Sequential edits to a nanobody modelled against a bacterial putative addiction module antidote protein

The target is a putative addiction module antidote protein from Bacteria, and the sequence shown may be one domain of it. Both chains are numbered sequentially from their first residue.

Target sequence: MTTHDDVAEHLRTPEEMAAYLEACLEEADGDAAFVAKALGDIARAKGMSQVARDAGLSRESLYKALSGERVPGFDTILRVTKALGLRLHAQAAAMAQPGSTPDTQDGSPHEHD

Starting nanobody, the first template: QVQLQESGGGLVQAGGSLRLSCAASGRDVDFYREGWFRQAPGKEREFVAAVRWSGSRTYYADSVKGRFTISRDNAKNTVFLQMNSLKPEDTAVYYCAGSNIPFRPGSESSYSYWGKGTQVTVSS

Every structure here is a model, and every reported effect on binding rests on a computed estimate of the interface, not on an experiment.

The first mutant carries the edit Y59H, in CDR2. Predicted affinity is essentially unchanged, and the template stays as it is. In the template, Tyr59 sits at the edge of the interface and makes only marginal contact with the target's Glu27. His59 makes no lasting contact, and the modelled pose shifts. The likely reason for the flat result is that Tyr59 contributes little in this pose, so little is lost with it.

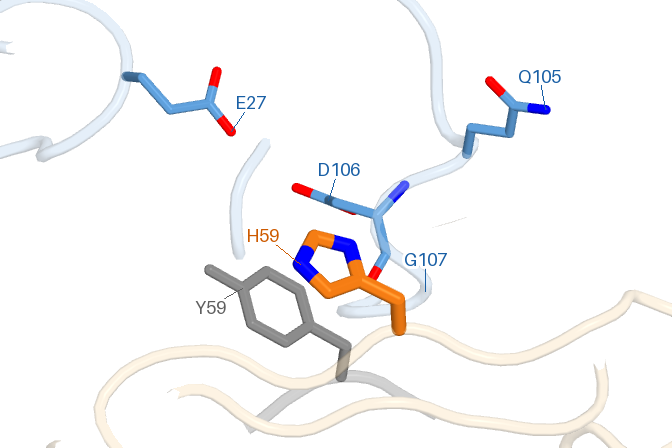
Close-up of Y59H, with the old side chain in gray, the new one in orange and target residues, including Glu27 and Gln105, in blue. Each close-up shows one of several predicted models, with close polar atoms joined by dashes; the description keeps to bonds found in a majority of the models.

The next mutant combines Y32L in CDR1 with S109E in CDR3. The modelled interface deteriorates severely, and the template is kept. Tyr32 rests against the target's Phe34, Lys37 and Asp41, and it hydrogen-bonds to Asp41 and to the backbone of Ala38. Ser109 has no lasting contact. The mutant has no reliable predicted pose, so its new contacts cannot be read. Leucine is nonpolar and cannot replace the hydrogen bonds of Tyr32, which may explain much of the loss, but the two edits are not separated.

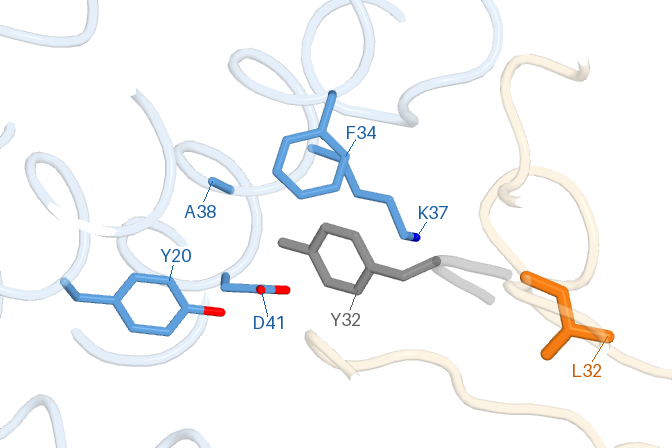
Close-up of Y32L, the mutant laid onto the template's pose, with target residues Phe34, Lys37, Ala38 and Asp41.

In CDR3, the edit F103Y is made alone. This mutant underperforms the template in silico, by a plain margin, and is not carried forward. Phe103 lies against the target's Tyr20, Ala23, Cys24 and Glu27. Tyr103 keeps the first three contacts but loses Glu27, as the pose shifts. Elsewhere, the binder's Arg57 gains a hydrogen bond to the backbone of Glu27, and Tyr59 now rests against that same residue. These gains do not compensate. A plausible reason is that tyrosine brings a polar hydroxyl to a patch that phenylalanine fills with a purely nonpolar ring.

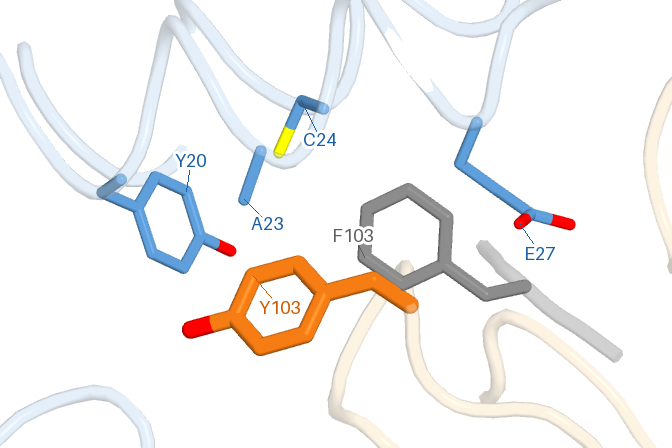
Close-up of F103Y, with target residues Tyr20, Ala23, Cys24 and Glu27.

Two CDR1 edits, D28T and Y32L, come together in the next mutant. Predicted affinity decreases drastically, and the template does not change. Asp28 hydrogen-bonds to the target's Tyr63, while Tyr32 holds the Phe34, Lys37, Ala38 and Asp41 contacts already described. The model finds no dependable placement for the mutant. Leu32 again lacks the polar group of tyrosine, and this is the second severe loss to include Y32L. Even so, Asp28 changes too, so neither edit can be blamed alone.

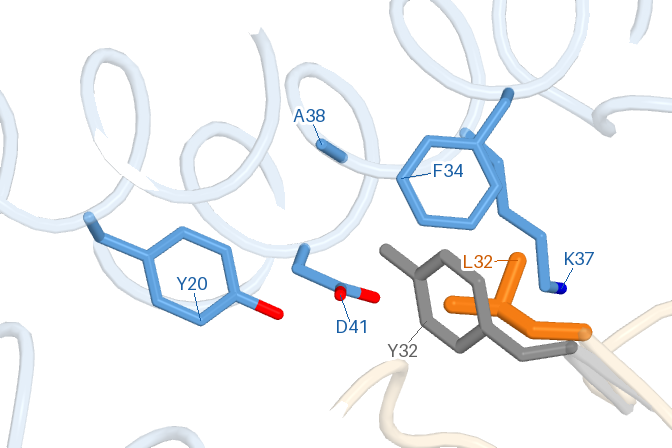
Close-up of Y32L, the mutant laid onto the template's pose, with target residues Tyr20, Phe34, Lys37 and Asp41.

Also in CDR1, V29T and R33F are tested as a pair. The mutant outperforms the template in silico and becomes the new template, with both edits carried forward. Residue 29 has no lasting target contact before or after. Arg33 has none either, whereas Phe33 rests against the target's Glu27 and Phe34. The pose shifts: Trp53 gains contact with Lys37, Tyr59 with Glu27 and Pro102 with Ala38, while Ser54 loses its hydrogen bond to Asp31 and Phe103 its contact with Cys24. An aromatic side chain beside the target's Phe34 is a reasonable explanation, although V29T is not tested separately.

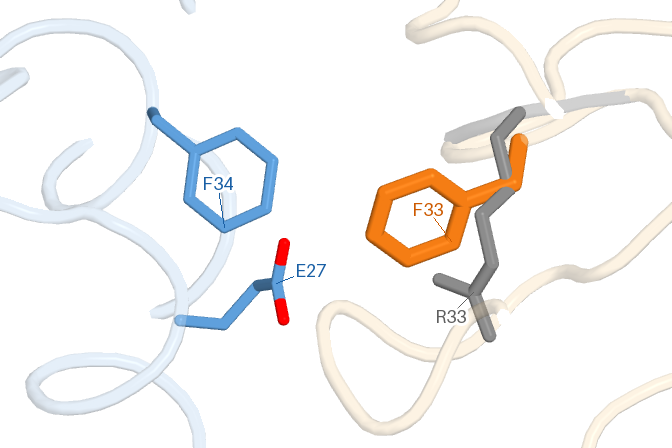
Close-up of R33F, the old binder laid onto the new pose, with target residues Glu27 and Phe34.

The pair Y32F in CDR1 and R52D in CDR2 follows. The modelled interface deteriorates severely, and the template stands. Tyr32 now also hydrogen-bonds to the backbone of the target's Lys37, in addition to its earlier contacts. Arg52 forms a salt bridge with Asp31, hydrogen-bonds to the backbone of Glu27 and Ala28, and rests against Phe34. No trustworthy pose is predicted for the mutant. Phe32 keeps the ring but not the hydroxyl, and Asp52 puts a negative charge where the target is already acidic. Either could be damaging, and the pair does not show which matters more.

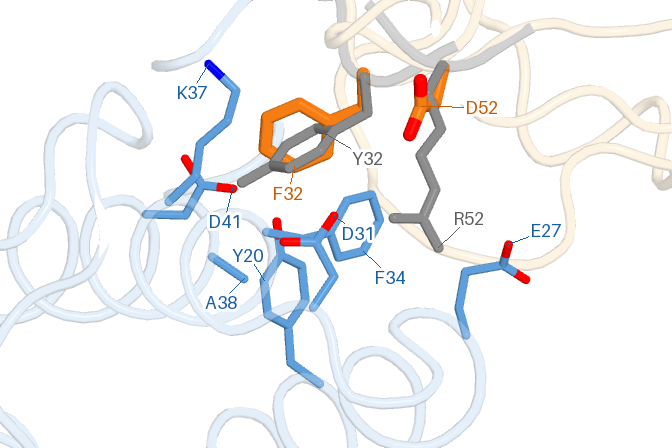
Close-up of Y32F and R52D, the mutant laid onto the template's pose, with target residues Glu27, Asp31, Phe34, Lys37 and Asp41.

A further mutant joins Y32Q in CDR1 to R57N in CDR2. Its predicted affinity falls far below that of the template, which is retained. Tyr32 holds the same helix contacts as before, and Arg57 forms a salt bridge with the target's Asp29. The mutant's pose is too uncertain to interpret. Glutamine is polar but has no aromatic ring, and asparagine has no charge to pair with Asp29. Both losses are plausible contributors, and they remain entangled.

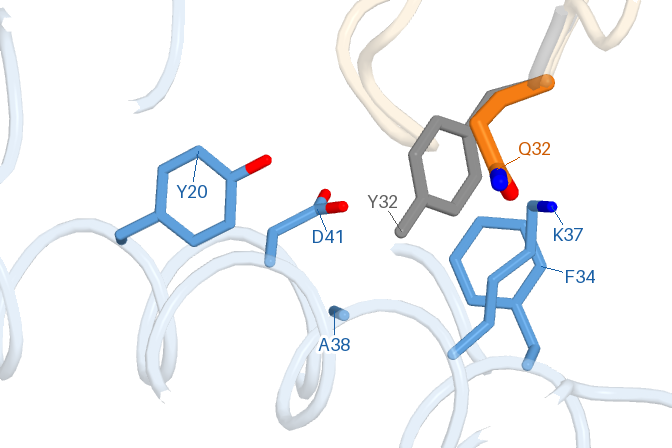
Close-up of Y32Q, the mutant laid onto the template's pose, with target residues Phe34, Lys37, Ala38 and Asp41.

D30Q, in CDR1, is a single edit. In silico the mutant underperforms, by a plain but not extreme margin, and the template remains. Asp30 forms a salt bridge with the target's Lys37. Gln30 instead rests against Glu69, and the pose shifts. Ser56 gains a hydrogen bond to Asp31, but Pro102 loses Ala38 and Pro105 loses Glu27. The simplest inference is that uncharged glutamine cannot replace the salt bridge to Lys37.

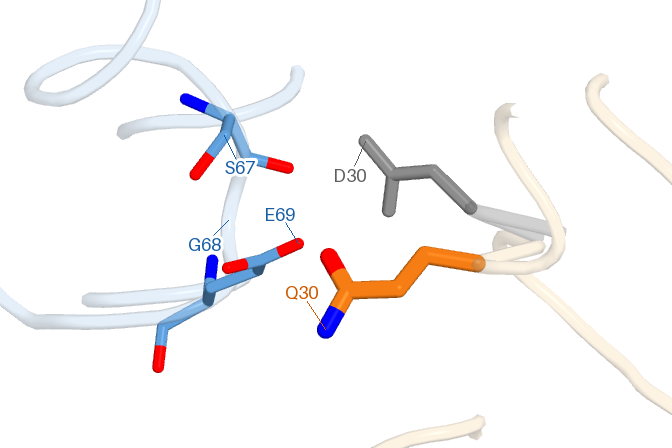
Close-up of D30Q, the old binder laid onto the new pose, with target residues Ser67, Gly68 and Glu69.

Two CDR3 edits, P102I and S112N, are then combined. The modelled interface deteriorates severely, and the template is unchanged. Pro102 rests against the target's Tyr20, Cys24, Phe34 and Ala38, while Ser112 makes only a marginal contact with Thr2. With no reliable pose for the mutant, the fate of these contacts is unknown. Isoleucine is nonpolar, as proline is, so polarity at position 102 does not account for the result, and the contacts offer no clear alternative.

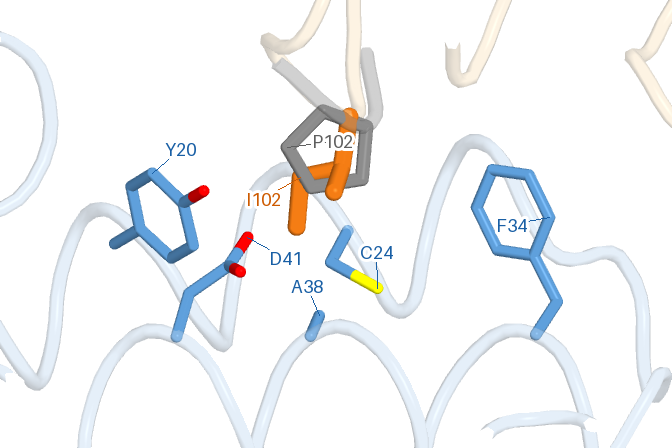
Close-up of P102I, the mutant laid onto the template's pose, with target residues Tyr20, Cys24, Phe34 and Ala38.

Y32I in CDR1 is next paired with N100Y in CDR3. Predicted affinity drops drastically, and neither edit is kept. Tyr32 has its full set of contacts with Phe34, Lys37, Ala38 and Asp41 of the target. Asn100 only grazes Thr3, Val7, Tyr20 and Asp41. The model again fails to settle on a pose. Isoleucine offers neither the ring nor the hydrogen-bonding group of tyrosine, a likely part of the problem, but the much larger side chain at position 100 may also contribute.

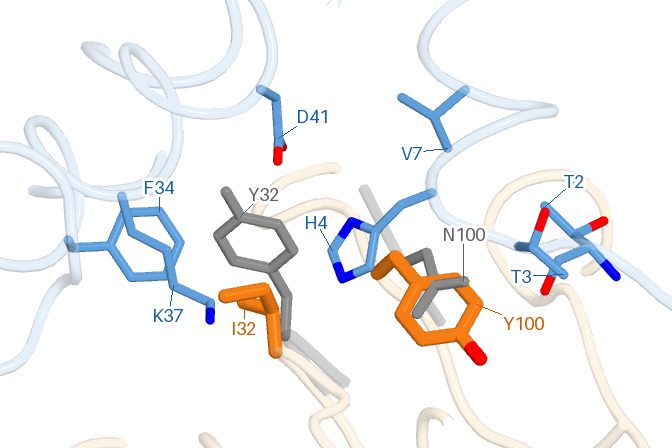
Close-up of Y32I and N100Y, the mutant laid onto the template's pose, with target residues Thr3, Val7, Phe34, Lys37 and Asp41.

The following mutant has F33R in CDR1, which restores the starting residue, and F103V in CDR3. It underperforms the template in silico by a large margin and is set aside. Arg33 makes no lasting contact, so the Phe33 contacts with the target's Glu27 and Phe34 disappear. Phe103 touches Tyr20 and Ala23; Val103 touches Ala23 and Glu27. The pose shifts, Pro102 loses Ala38 and Pro105 loses Glu27, while Arg57 gains a hydrogen bond to the backbone of Glu27. Losing two aromatic rings at once probably weakens the modelled interface, but their shares cannot be divided.

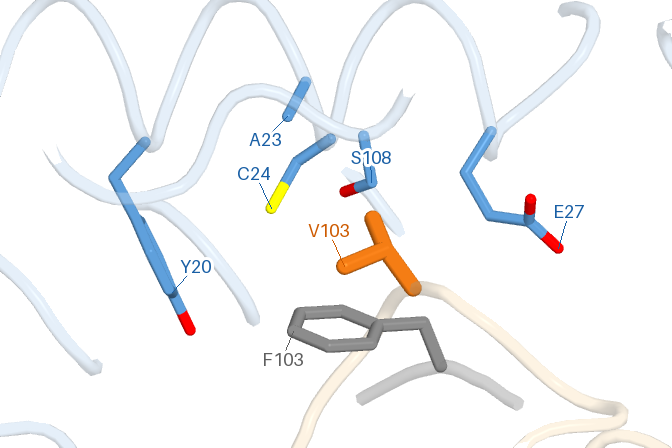
Close-up of F103V, with target residues Tyr20, Ala23, Cys24 and Glu27.

Further along CDR3, R104G and G106R are made together. Predicted affinity increases by a plain margin, and the mutant becomes the template with both edits retained. Residue 104 makes only marginal contact with the target's Glu27 before and after, and residue 106 has no lasting contact in either model. The one recorded gain is elsewhere, where Ile101 now rests against His10. That contact may help, but the contacts do not really explain the improvement, nor do they show which edit matters.

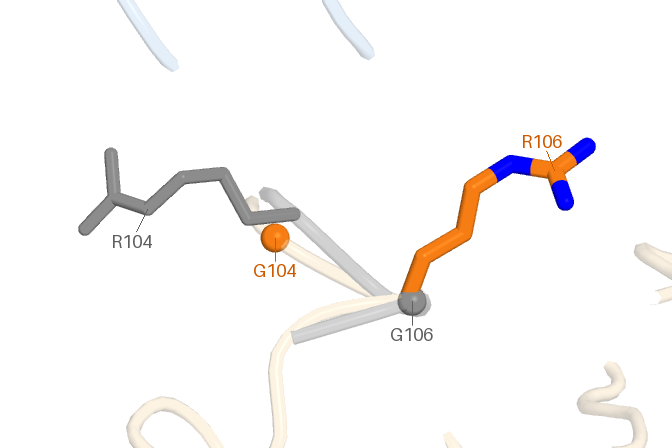
Close-up of R104G and G106R, the old binder laid onto the new pose, with no target residue near enough to be drawn.

Y32L returns, this time with F103L in CDR3. The modelled interface deteriorates severely, and the template is kept. Here a pose can be read. Tyr32 touches the target's Phe34, Lys37, Ala38 and Asp41 and hydrogen-bonds to Asp41 and to the backbone of Lys37 and Ala38; Leu32 retains only Phe34. Phe103 touches His10, Tyr20 and Ala23, and Leu103 has no lasting contact. Ser56, Arg57 and Pro102 gain contacts with Asp31, Asp29 and Ala23 respectively, but Trp53, Tyr59 and Ile101 lose some of theirs. Leucine, lacking both ring and hydroxyl, appears a poor substitute for tyrosine here, though the two edits share the loss.

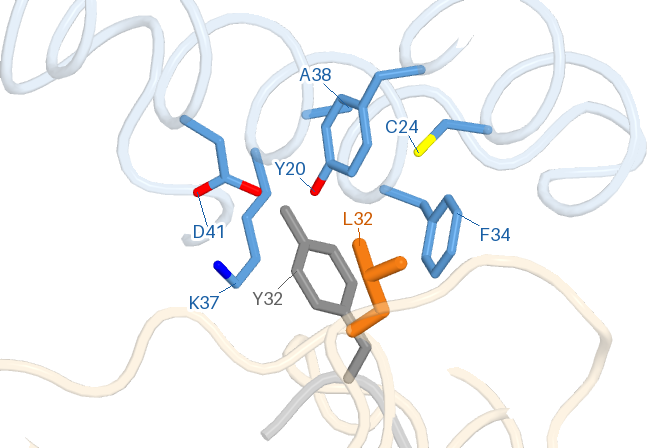
Close-up of Y32L, with target residues Phe34, Lys37, Ala38 and Asp41.

D30Y in CDR1 and W53E in CDR2 are exchanged together. The mutant performs on a par with the template in silico, and the template stays in place. Asp30 is now only marginally in contact with the target's Lys37, while Tyr30 rests against it. Trp53 touches Phe34 and Lys37; Glu53 forms a salt bridge with Lys37. The pose shifts and Arg57 loses its salt bridge with Asp29. One reading is that the acid and the aromatic residue swap roles around Lys37, leaving the overall balance much the same.

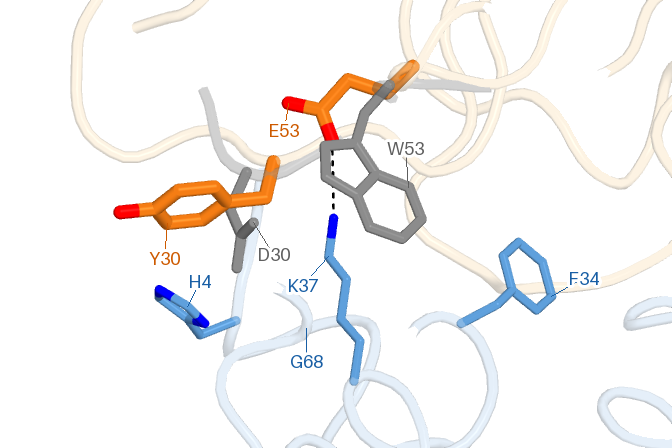
Close-up of D30Y and W53E, with target residues His4, Phe34, Lys37 and Gly68.

G55H, in CDR2, is made alone. Predicted affinity decreases drastically, and the template is retained. Gly55 has no lasting contact with the target, yet the mutant has no dependable pose. No lost contact explains this. Histidine is far bulkier than glycine, so a lack of room at this position is a possible cause.

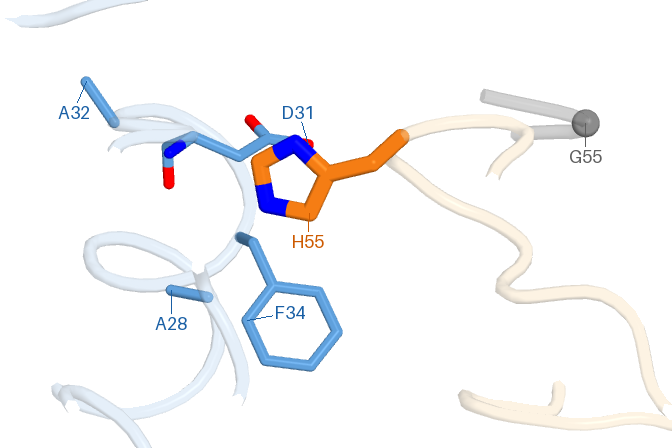
Close-up of G55H, the mutant laid onto the template's pose, with target residues Ala28, Asp31, Ala32 and Phe34.

Two neighbours in CDR1 change in the next mutant, Y32M and F33A. It falls far short of the template in silico and is not adopted. Tyr32 carries its contacts with the target's Phe34, Lys37, Ala38 and Asp41, and Phe33 rests against Glu27 and Phe34. The predicted pose is unreliable, so the replacements cannot be assessed directly. Both edits remove an aromatic ring, which probably matters, but their effects are not separable.

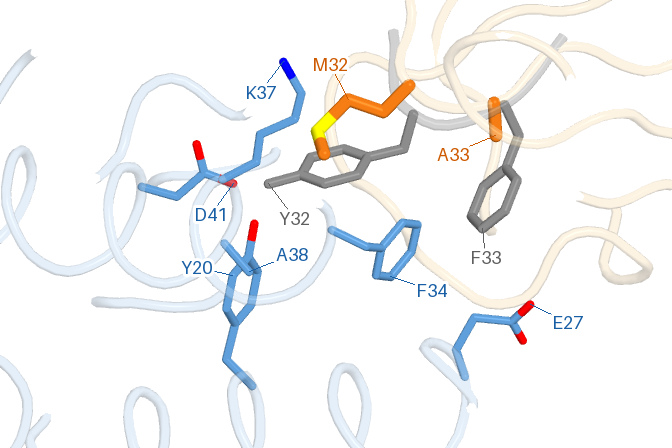
Close-up of Y32M and F33A, the mutant laid onto the template's pose, with target residues Glu27, Phe34, Lys37 and Asp41.

I101L, in CDR3, is another single edit. The modelled interface improves by a plain margin, and the mutant becomes the template. Ile101 rests against the target's Val7, His10 and Tyr20; Leu101 keeps Val7 and His10 but not Tyr20. Arg57 also loses its salt bridge with Asp29. The contact list therefore shrinks while the prediction improves, and the contacts do not explain why. Both side chains are nonpolar, as suits Val7.

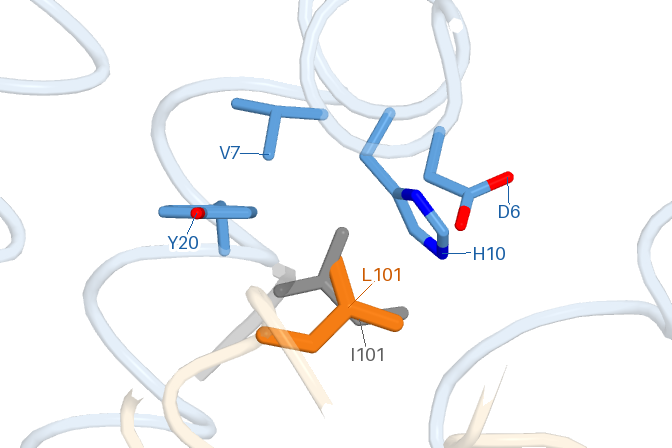
Close-up of I101L, with target residues Asp6, Val7, His10 and Tyr20.

R52G in CDR2 is paired with S112T in CDR3. Predicted affinity decreases drastically, and the template is unchanged. Arg52 forms salt bridges with the target's Glu27 and Asp31, hydrogen-bonds to the backbone of Glu27 and Ala28, and touches Phe34; Gly52 makes no lasting contact. Thr112 keeps the hydrogen bond of Ser112 to Asp6 and also rests against that residue. The pose shifts, Ser54 gains a hydrogen bond to Asp31 and Asn100 loses Val7. Losing the positive charge of Arg52 is the likelier cause, though the pairing leaves some doubt.

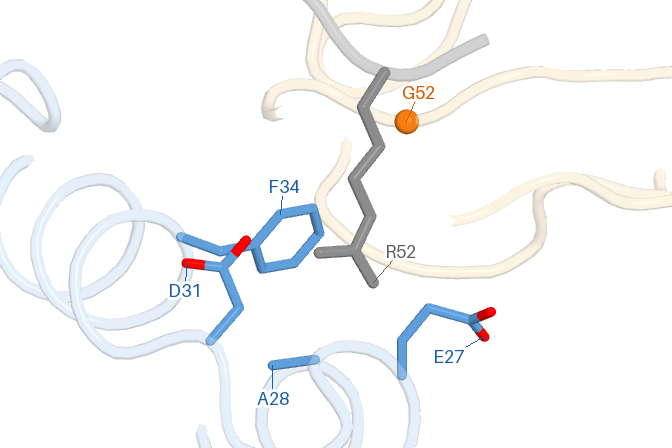
Close-up of R52G, with target residues Glu27, Ala28, Asp31 and Phe34.

The best design overall is the I101L mutant, which also carries V29T, R33F, R104G and G106R. It outperforms the starting nanobody by a large margin in silico, with a confidently modelled interface.

Final nanobody: QVQLQESGGGLVQAGGSLRLSCAASGRDTDFYFEGWFRQAPGKEREFVAAVRWSGSRTYYADSVKGRFTISRDNAKNTVFLQMNSLKPEDTAVYYCAGSNLPFGPRSESSYSYWGKGTQVTVSS

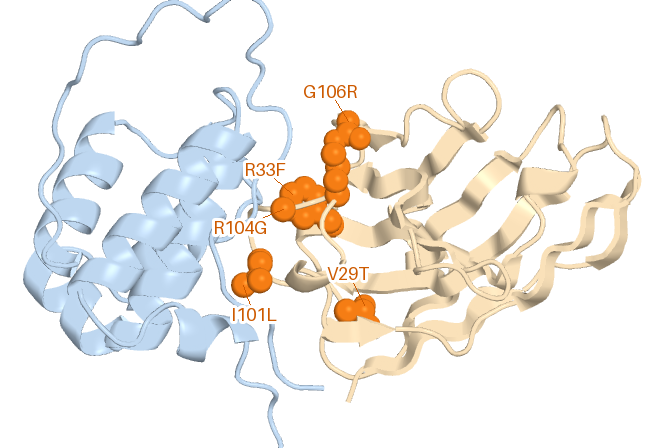
The whole final complex, with the target in pale blue, the binder in pale orange and the side chains that differ from the start as orange spheres.

Taken together, the predictions favor a binder that places aromatic side chains against the target's Phe34 and the helix surface around it, and sets charges against their opposites. Position 32 favors tyrosine, which combines a ring with hydrogen bonds to Asp41 and to the backbone of Lys37 and Ala38. Leucine, phenylalanine, glutamine, isoleucine and methionine all accompany severe losses there, though always beside a second edit. Position 33 favors phenylalanine near Glu27 and Phe34, with the same caution about paired edits. Position 103 also favors phenylalanine: tyrosine alone is worse, and valine and leucine appear only in much weaker pairs.

Position 52 favors arginine, facing the acidic Glu27 and Asp31; aspartate and glycine both occur in severe losses, again in pairs. Lys37 favors a nearby acid. Replacing Asp30 with glutamine alone is harmful, whereas tyrosine at 30 is tolerated when glutamate occupies 53. Position 101 favors a nonpolar side chain near Val7 and His10, with leucine predicted to be better than isoleucine. Proline is the safer choice at 102, although its one replacement is confounded. Position 55 is best left as glycine, since histidine alone is severely harmful in the model. Position 59 tolerates histidine in the starting design, but Tyr59 makes firmer contact with Glu27 in the final one, so that tolerance may not carry over. The benefit of the edits at 104 and 106 is predicted without a clear contact-based reason, and is best treated as an observation rather than a rule.